# Fitting a minibinder to a helical patch on an AraC-family regulator

This site, on an AraC-family transcriptional regulator from Bacillaceae, posed a problem of mixed chemistry. Tyrosine rings, a proline and other nonpolar side chains lay among hydroxyl groups, a histidine and a lysine, so a 93-residue binder had to cover greasy surface without stranding polar groups. Every structure and binding change described here was a model's prediction rather than an experimental observation.

Target sequence: MLKTGKNSPATCCIEKQPYLISAQKEDRLQTRLARMMHMHDDRIEILQLRSGHGIHIIDGQEYETKQGDILVYNAGVPHEEMADAKNGMDILSCAIGNVSIKGLAPNVLFTQAYRPVIQDSPLYQDIGSLMSMLFSHFTSPHPSRELEHHLLCSLLLLVRNAAMGSERDDERKQKEIGDLVQRFIDEHYQEEISLQHIAQALHMSPYYLSHAFKRTTGYTPMNYVTRRRIGEAQSRLLSTDHTVTDIAYAVGYSSASNFHNAFKKMIGLSPQKYREFWRKQL

Starting binder: RRYERLLRRFEGDEGKAKVLALLWDELEYIEGRARRRGDSEEDRRDLAILREAIRAVEATDDPDEIARAFFEALRRLDDGDFADDFVEDYFFY

The predicted pose of the binder on its target:
Amino acid sequence: MLKTGKNSPATCCIEKQPYLISAQKEDRLQTRLARMMHMHDDRIEILQLRSGHGIHIIDGQEYETKQGDILVYNAGVPHEEMADAKNGMDILSCAIGNVSIKGLAPNVLFTQAYRPVIQDSPLYQDIGSLMSMLFSHFTSPHPSRELEHHLLCSLLLLVRNAAMGSERDDERKQKEIGDLVQRFIDEHYQEEISLQHIAQALHMSPYYLSHAFKRTTGYTPMNYVTRRRIGEAQSRLLSTDHTVTDIAYAVGYSSASNFHNAFKKMIGLSPQKYREFWRKQL
Amino acid sequence: RRYERLLRRFEGDEGKAKVLALLWDELEYIEGRARRRGDSEEDRRDLAILREAIRAVEATDDPDEIARAFFEALRRLDDGDFADDFVEDYFFY
Repeated sequence: MLKTGKNSPATCCIEKQPYLISAQKEDRLQTRLARMMHMHDDRIEILQLRSGHGIHIIDGQEYETKQGDILVYNAGVPHEEMADAKNGMDILSCAIGNVSIKGLAPNVLFTQAYRPVIQDSPLYQDIGSLMSMLFSHFTSPHPSRELEHHLLCSLLLLVRNAAMGSERDDERKQKEIGDLVQRFIDEHYQEEISLQHIAQALHMSPYYLSHAFKRTTGYTPMNYVTRRRIGEAQSRLLSTDHTVTDIAYAVGYSSASNFHNAFKKMIGLSPQKYREFWRKQL
Repeated sequence: RRYERLLRRFEGDEGKAKVLALLWDELEYIEGRARRRGDSEEDRRDLAILREAIRAVEATDDPDEIARAFFEALRRLDDGDFADDFVEDYFFY
């Protein structure tokens, strides 16, 4: 399949010539011992788990790591690592100096807004191949600094892309959206409310909002509204002498018939029979 | 049953406009996601489905054709019962 590029040169965000400080392979025997906290100001380190499992503490946050995962230690970031006691880990790593990304501090590939552990990336095979080529080149009898430079730039750009496009960032955003929607409903379910009202208030696509909410909570937004209204109605049926009709209005229904049907469908008893049943238990 | 209820909603100008607004909002979301995470097969598939649906809905004022194009697009975008649940939430609450 033929794909064509743009009709102008790409701009380059790498502003200096990075160089390889070191490349290392560490096997499960070498990684079984914990490495205590340390940091570097003169380099970025990029690691990939080739096999096994580990625990990495990066800037005070603990990450469970597995085969394929890519880790980035920006300059000045404290880190520790230990293998899973059961399995150990095989690691390929490189340390890279003179990294300059436009708009960032020296030897920083991306800001702390992004996770330093990249998991389940569609780019992990390409990144792994580049790291293998860098290791083989670094240990070869006839290294070329020009080839090394281009391989390093390619690696840095792919790792940066993977960090910024991580599937886990999308999952975290969906959970944040689910929580935001839930809080909005919890505050407004007694008022007139629709999926369109929620979407407008939160500045979101109705479809995306519903999908994110169902994926994180198991409920559709309007089913959750019904759940909150019926739960409040149950409380009022037991704690007050208000009529079923007054309770229906108070929890957000404009029709006693709709309230009765929703209540019976969800609880299995009519509102009046529910009140009678529980008052007998007192 | 939902299909028949939805057809009644599409007999007015509000139904077609509401379907198109929804499809365009989702298309814009997916385009934004594709810019953030780069080229992916999932995003290409979803964009193609949405563009096809928008074209089909724009090309007709027939409520039956609008409903069919809309439901087909939703079922292709997701699995299980989500399409039916979303339609109930968006059009009937």

Changes refer to the binder, and each step was compared with the incumbent, the best design up to that point.

## Step 1: p.Glu26Gln and p.Asp89Tyr

Glu26, in binder helix 2, hydrogen-bonded to target Ser205 and lay against Tyr207. Asp89, in helix 5, hydrogen-bonded to target Thr220 and the backbone of Met222. Computed binding went down sharply, and no reliable pose emerged. A bulky tyrosine probably could not replace the compact aspartate's bonds, although the glutamine may have contributed.

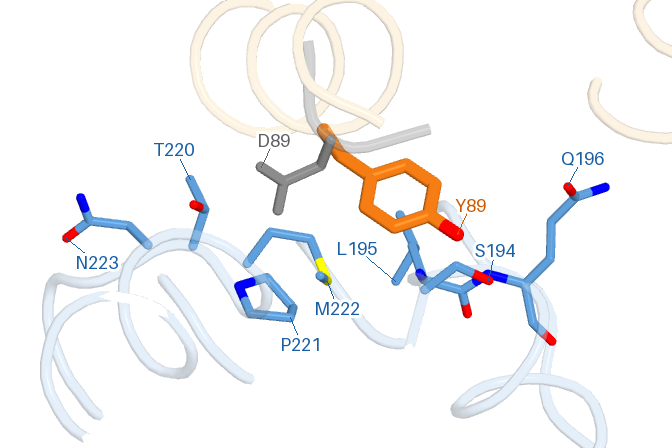
The p.Asp89Tyr change near target Thr220 and Met222, with the old side chain gray, the new one orange and target residues blue. The close-ups each come from a single predicted structure, whose polar contacts are dashed; only those that persist from model to model count as bonds in the text.

## Step 2: p.Asp89Trp and p.Tyr90Leu

Besides Asp89, this step replaced binder Tyr90, which rested on target Leu195, Gln196 and Pro206. The pair was predicted to be very harmful, and the model could not place the binder with confidence. Losing the carboxylate, the neighboring ring or both could have been responsible.

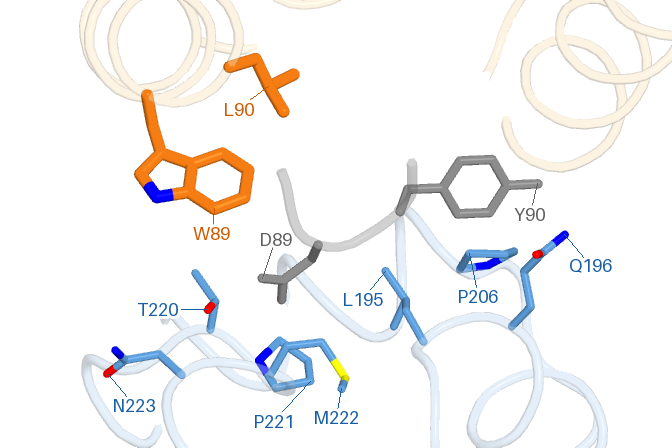
The p.Asp89Trp and p.Tyr90Leu changes with target Leu195, Gln196, Pro206, Thr220 and Met222.

## Step 3: p.Phe10Leu and p.Glu26Val

Phe10, in binder helix 1, had no lasting target contact, while Glu26 engaged target Ser205 and Tyr207. The variant was superior by the score and became the incumbent. Val26 kept the Tyr207 packing without the hydrogen bond, and Leu10 stayed off the interface. The Ser205 bond thus looked dispensable, but the contacts did not explain the gain.

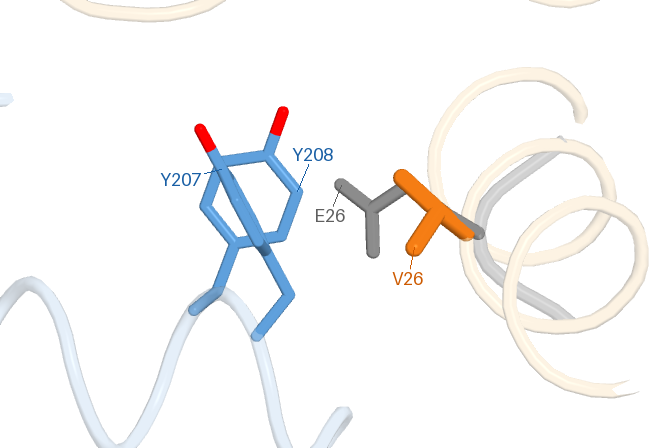
The p.Glu26Val change beside target Tyr207 and Tyr208.

## Step 4: p.Val26Glu and p.Asp39Leu

Binder Val26 leaned on target Tyr207, and the loop residue Asp39 had no regular partner. Computed binding barely moved, so the incumbent stayed. In a shifted pose, Glu26 bonded to target Ser205 and the Tyr208 backbone, while Leu39 remained unengaged. Binder Tyr93 lost a hydrogen bond to target Thr226, so gains and losses may have canceled.

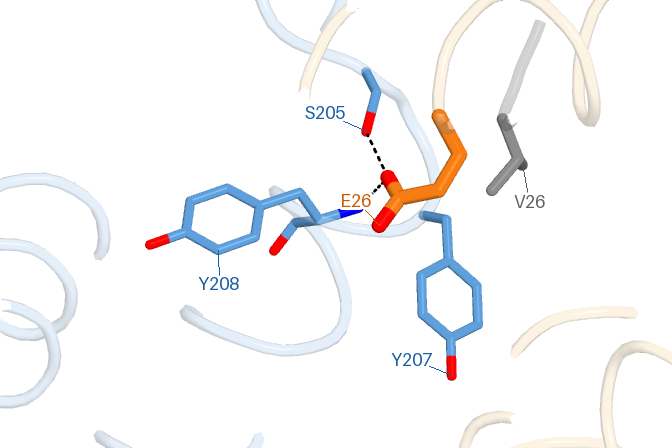
The p.Val26Glu change with target Ser205, Tyr207 and Tyr208.

## Step 5: p.Phe86Tyr and p.Asp89Ala

Phe86, in binder helix 5, sat among target Leu195, Pro206, Tyr207 and Ser210, and Asp89 held Thr220 and Met222. These changes were predicted to diminish binding greatly, leaving no trustworthy pose. Even a small residue at 89 fared badly, suggesting that the carboxylate itself mattered. However, adding a hydroxyl to the closely packed ring at 86 might also have hurt.

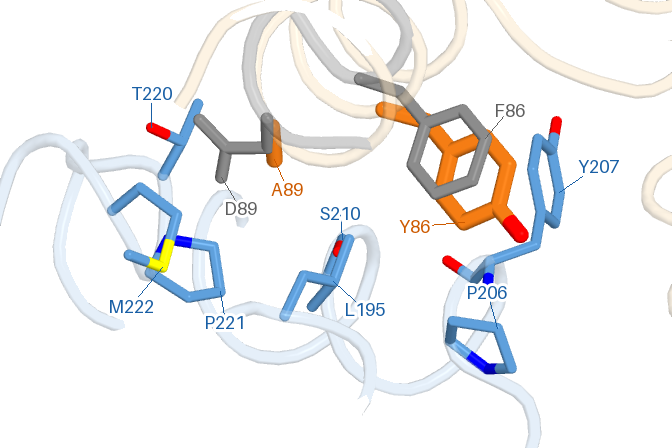
The p.Phe86Tyr and p.Asp89Ala changes near target Leu195, Pro206, Tyr207, Thr220 and Met222.

## Step 6: p.Arg36Tyr, p.Phe82Lys and p.Phe86Val

Arg36, in binder helix 2, touched target Leu123 and the stretch around Asn161, whose backbone it hydrogen-bonded. Phe82, in helix 5, covered target Tyr207, Ser210 and His211, next to Phe86. The trio was inferior by the score. As the pose moved, Tyr36 disengaged, Lys82 retained only His211, and Val86 no longer reached Leu195 or Pro206. Reduced aromatic coverage was the likely cost, despite new hydrogen bonds from binder Asp79 to target Tyr207.

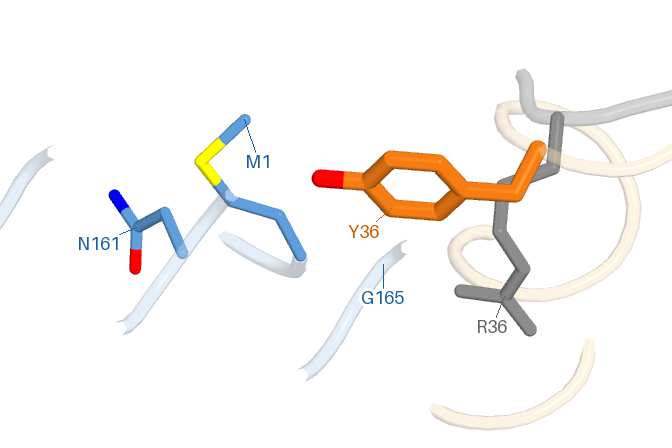
The p.Arg36Tyr change with target Met1, Asn161 and Gly165.

## Step 7: p.Val26Glu, p.Arg36Glu and p.Phe71Tyr

Binder Val26 touched target Tyr207, Arg36 lay along the Asn161 region, and Phe71, in helix 4, had no stable target contact. Computed binding went up, and all three changes were carried forward. The pose shifted and Glu26 regained Ser205, while neither Glu36 nor Tyr71 held on to the target. Arg36's contacts therefore seemed expendable. Restoring Glu26 had brought no net gain in step 4, so the source of the improvement remained unclear.

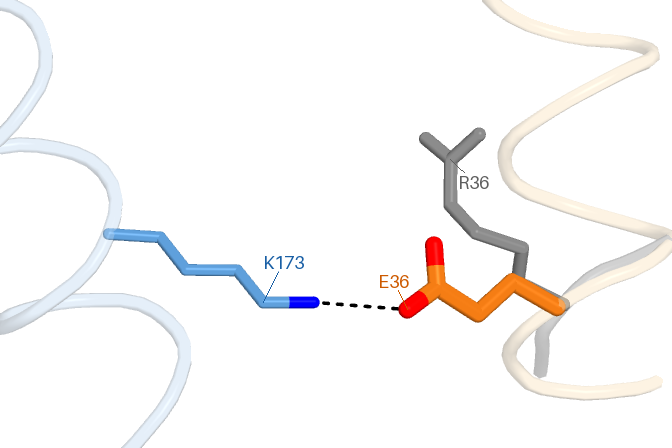
The p.Arg36Glu change shown with target Lys173.

## Step 8: p.Glu26Lys and p.Leu77Gly

Binder Glu26 bonded to target Ser205, and Leu77, in helix 4, pressed against Tyr207. This combination was predicted to be harmful. Lys26 still touched Tyr207 but lost the serine bond, and Gly77 lost contact altogether. Binder Asp25 and Asp78 picked up hydrogen bonds to Ser205 and Tyr207, respectively. Glycine strips away packing and tends to weaken helices, making it a plausible culprit, though the charge reversal was not tested separately.

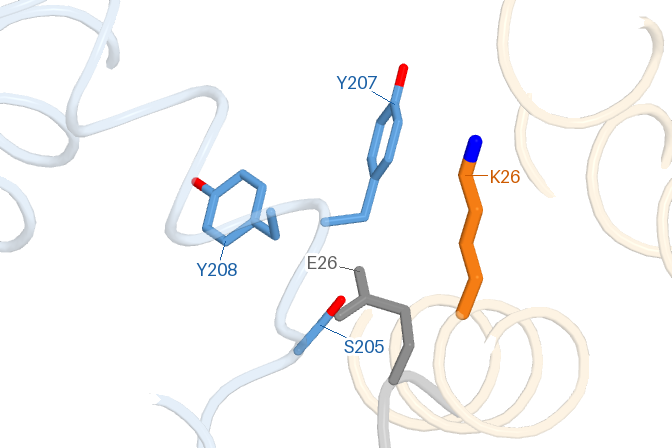
The p.Glu26Lys change beside target Ser205, Tyr207 and Tyr208.

## Step 9: p.Glu26Asp and p.Arg45Tyr

The binder's Glu26, on target Ser205 and Tyr207, was shortened, and Arg45, off the interface in helix 3, became aromatic. The pair was predicted to be harmless but no better, and was not kept. Asp26 preserved the Ser205 bond and packed against Tyr208 instead, while Tyr45 found no partner. Binder Ile30 and Asp46 also reached Tyr208, perhaps offsetting a new approach between two acids, binder Glu42 and target Asp170.

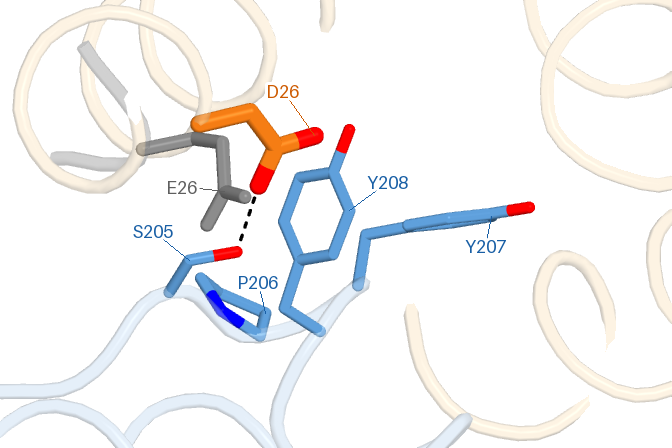
The p.Glu26Asp change with target Ser205, Pro206, Tyr207 and Tyr208.

## Step 10: p.Phe82His and p.Tyr93Gln

Binder Phe82 contacted target Tyr207, Ser210, His211 and Lys214, and the terminal Tyr93 rested on Met222. Computed binding went down. Yet His82 kept those neighbors and added hydrogen bonds to Ser210 and the His211 backbone, while Gln93 still touched Met222. Polar groups pay to shed water, so the new bonds may not have compensated for replacing larger, greasier rings.

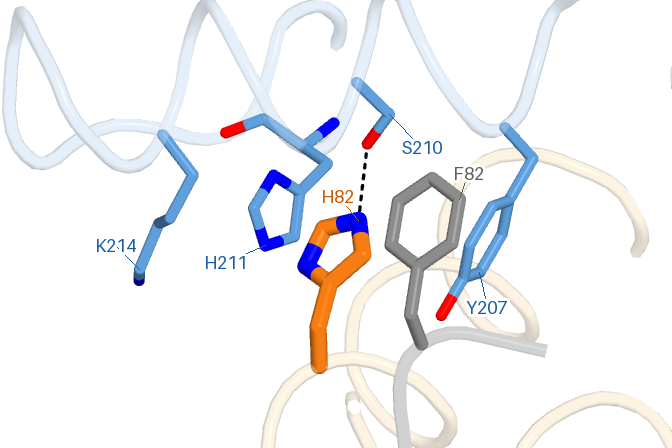
The p.Phe82His change among target Tyr207, Ser210, His211 and Lys214.

## Step 11: p.Arg2Leu and p.Asp39Leu

Neither Arg2, in binder helix 1, nor the loop residue Asp39 touched the target consistently. Replacing both was predicted to boost binding, giving a new incumbent. The leucines also stayed clear, but the pose adjusted and binder Leu22 gained contact with target Tyr207. Any benefit was presumably indirect, and p.Asp39Leu had already appeared in a neutral pair.

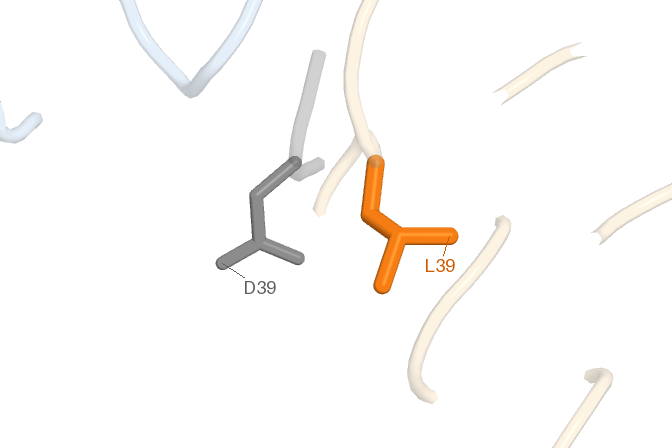
The p.Asp39Leu change, with no target residue close enough to draw.

## Step 12: p.Ala21Ser, p.Asp25Ala and p.Ile30Val

Of these residues in binder helix 2, only Asp25 had a regular partner, target Pro206. The variant was about level by the score, and the incumbent stood. Ala25 merely grazed target Ser205 and Pro206, and Ser21 and Val30 made no lasting contact. The packing from Asp25 apparently contributed little.

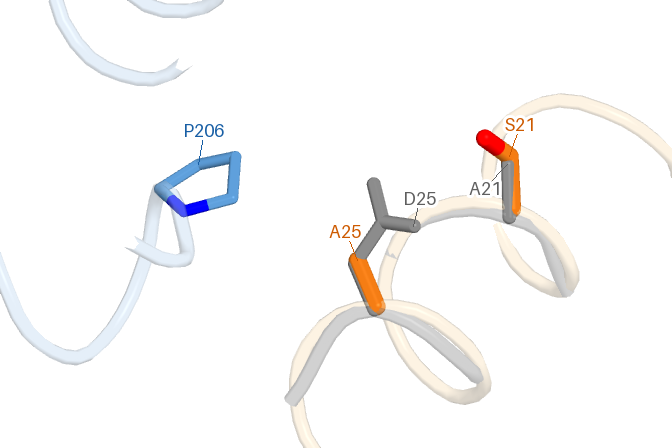
The p.Asp25Ala and p.Ala21Ser changes with target Pro206.

## Step 13: p.Glu26Ile and p.Tyr29Ile

Binder Glu26 bonded to target Ser205 and the Tyr208 backbone and touched Tyr207. One helical turn along, Tyr29 covered target Met204, Ser205 and Tyr208. The two isoleucines were predicted to diminish binding. Ile26 touched both tyrosines without hydrogen bonding, Ile29 lost Met204, and the altered pose drew binder Leu22 and Asp25 off Pro206. Since valine had been tolerated at 26, losing the ring at 29 was a reasonable, unproven explanation.

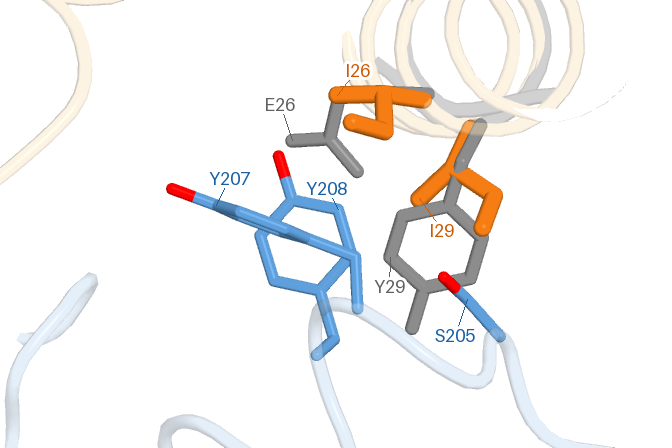
The p.Tyr29Ile and p.Glu26Ile changes beside target Ser205, Tyr207 and Tyr208.

## Step 14: p.Tyr3Trp and p.Leu22Ala

Tyr3, in binder helix 1, was off the interface, whereas Leu22, in helix 2, packed against target Pro206 and Tyr207. The pair was predicted to be helpful and was kept. Neither new residue held a target contact, but the pose shifted and binder Asp25 settled against target Ser205. The smaller alanine may have let helix 2 seat differently, although an effect of Trp3 could not be excluded.

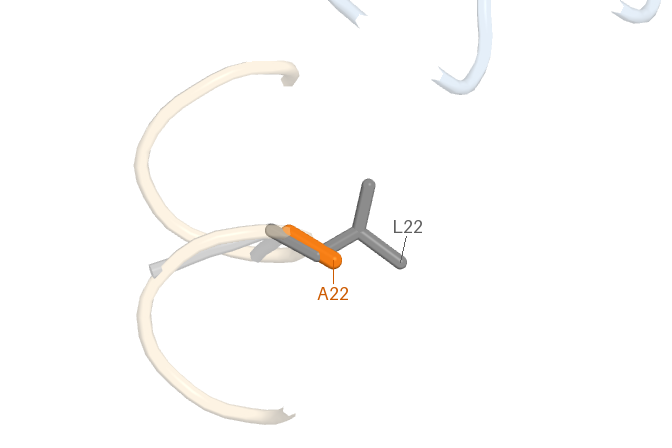
The p.Leu22Ala change, with no target residue near enough to show.

## What the predictions favored

The design from step 14 was the best overall, with a confidently modelled interface and far stronger predicted binding than the start.

Final binder: RLWERLLRRLEGDEGKAKVLAALWDELEYIEGRARERGLSEEDRRDLAILREAIRAVEATDDPDEIARAFYEALRRLDDGDFADDFVEDYFFY

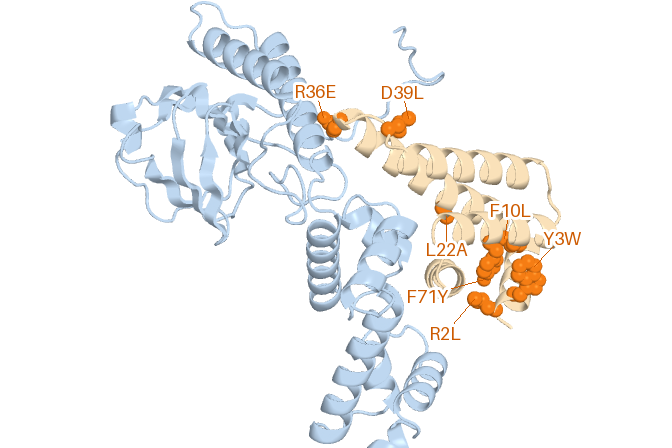
The final complex, with the target pale blue, the binder pale orange and side chains differing from the start as orange spheres.

It carried p.Arg2Leu, p.Tyr3Trp, p.Phe10Leu, p.Leu22Ala, p.Arg36Glu, p.Asp39Leu and p.Phe71Tyr. None of these residues touched the target steadily, so the gains seemed indirect, and no change was tested alone.

At the interface, the predictions favored aromatic rings on binder helix 5: Phe82 over target Tyr207, Ser210 and His211, and Phe86 and Tyr90 over Leu195 and Pro206. Binder Leu74 and Leu77 added aliphatic packing on target Tyr207, Tyr29 covered Met204 and Tyr208, and Tyr93 lay on Met222.

Acids served the polar groups. Binder Asp89 bonded to target Thr220 and the Met222 backbone, while the never-varied Asp78 and Asp85 paired with His211 and Lys214, respectively. Binder position 26 was more forgiving, accepting glutamate, aspartate or valine.

The predictions argued most strongly against replacing Asp89, since every variant lacking it lost a reliable pose. They also disfavored combinations that put glycine at 77 or traded interface rings for smaller or more polar side chains, even when new hydrogen bonds formed.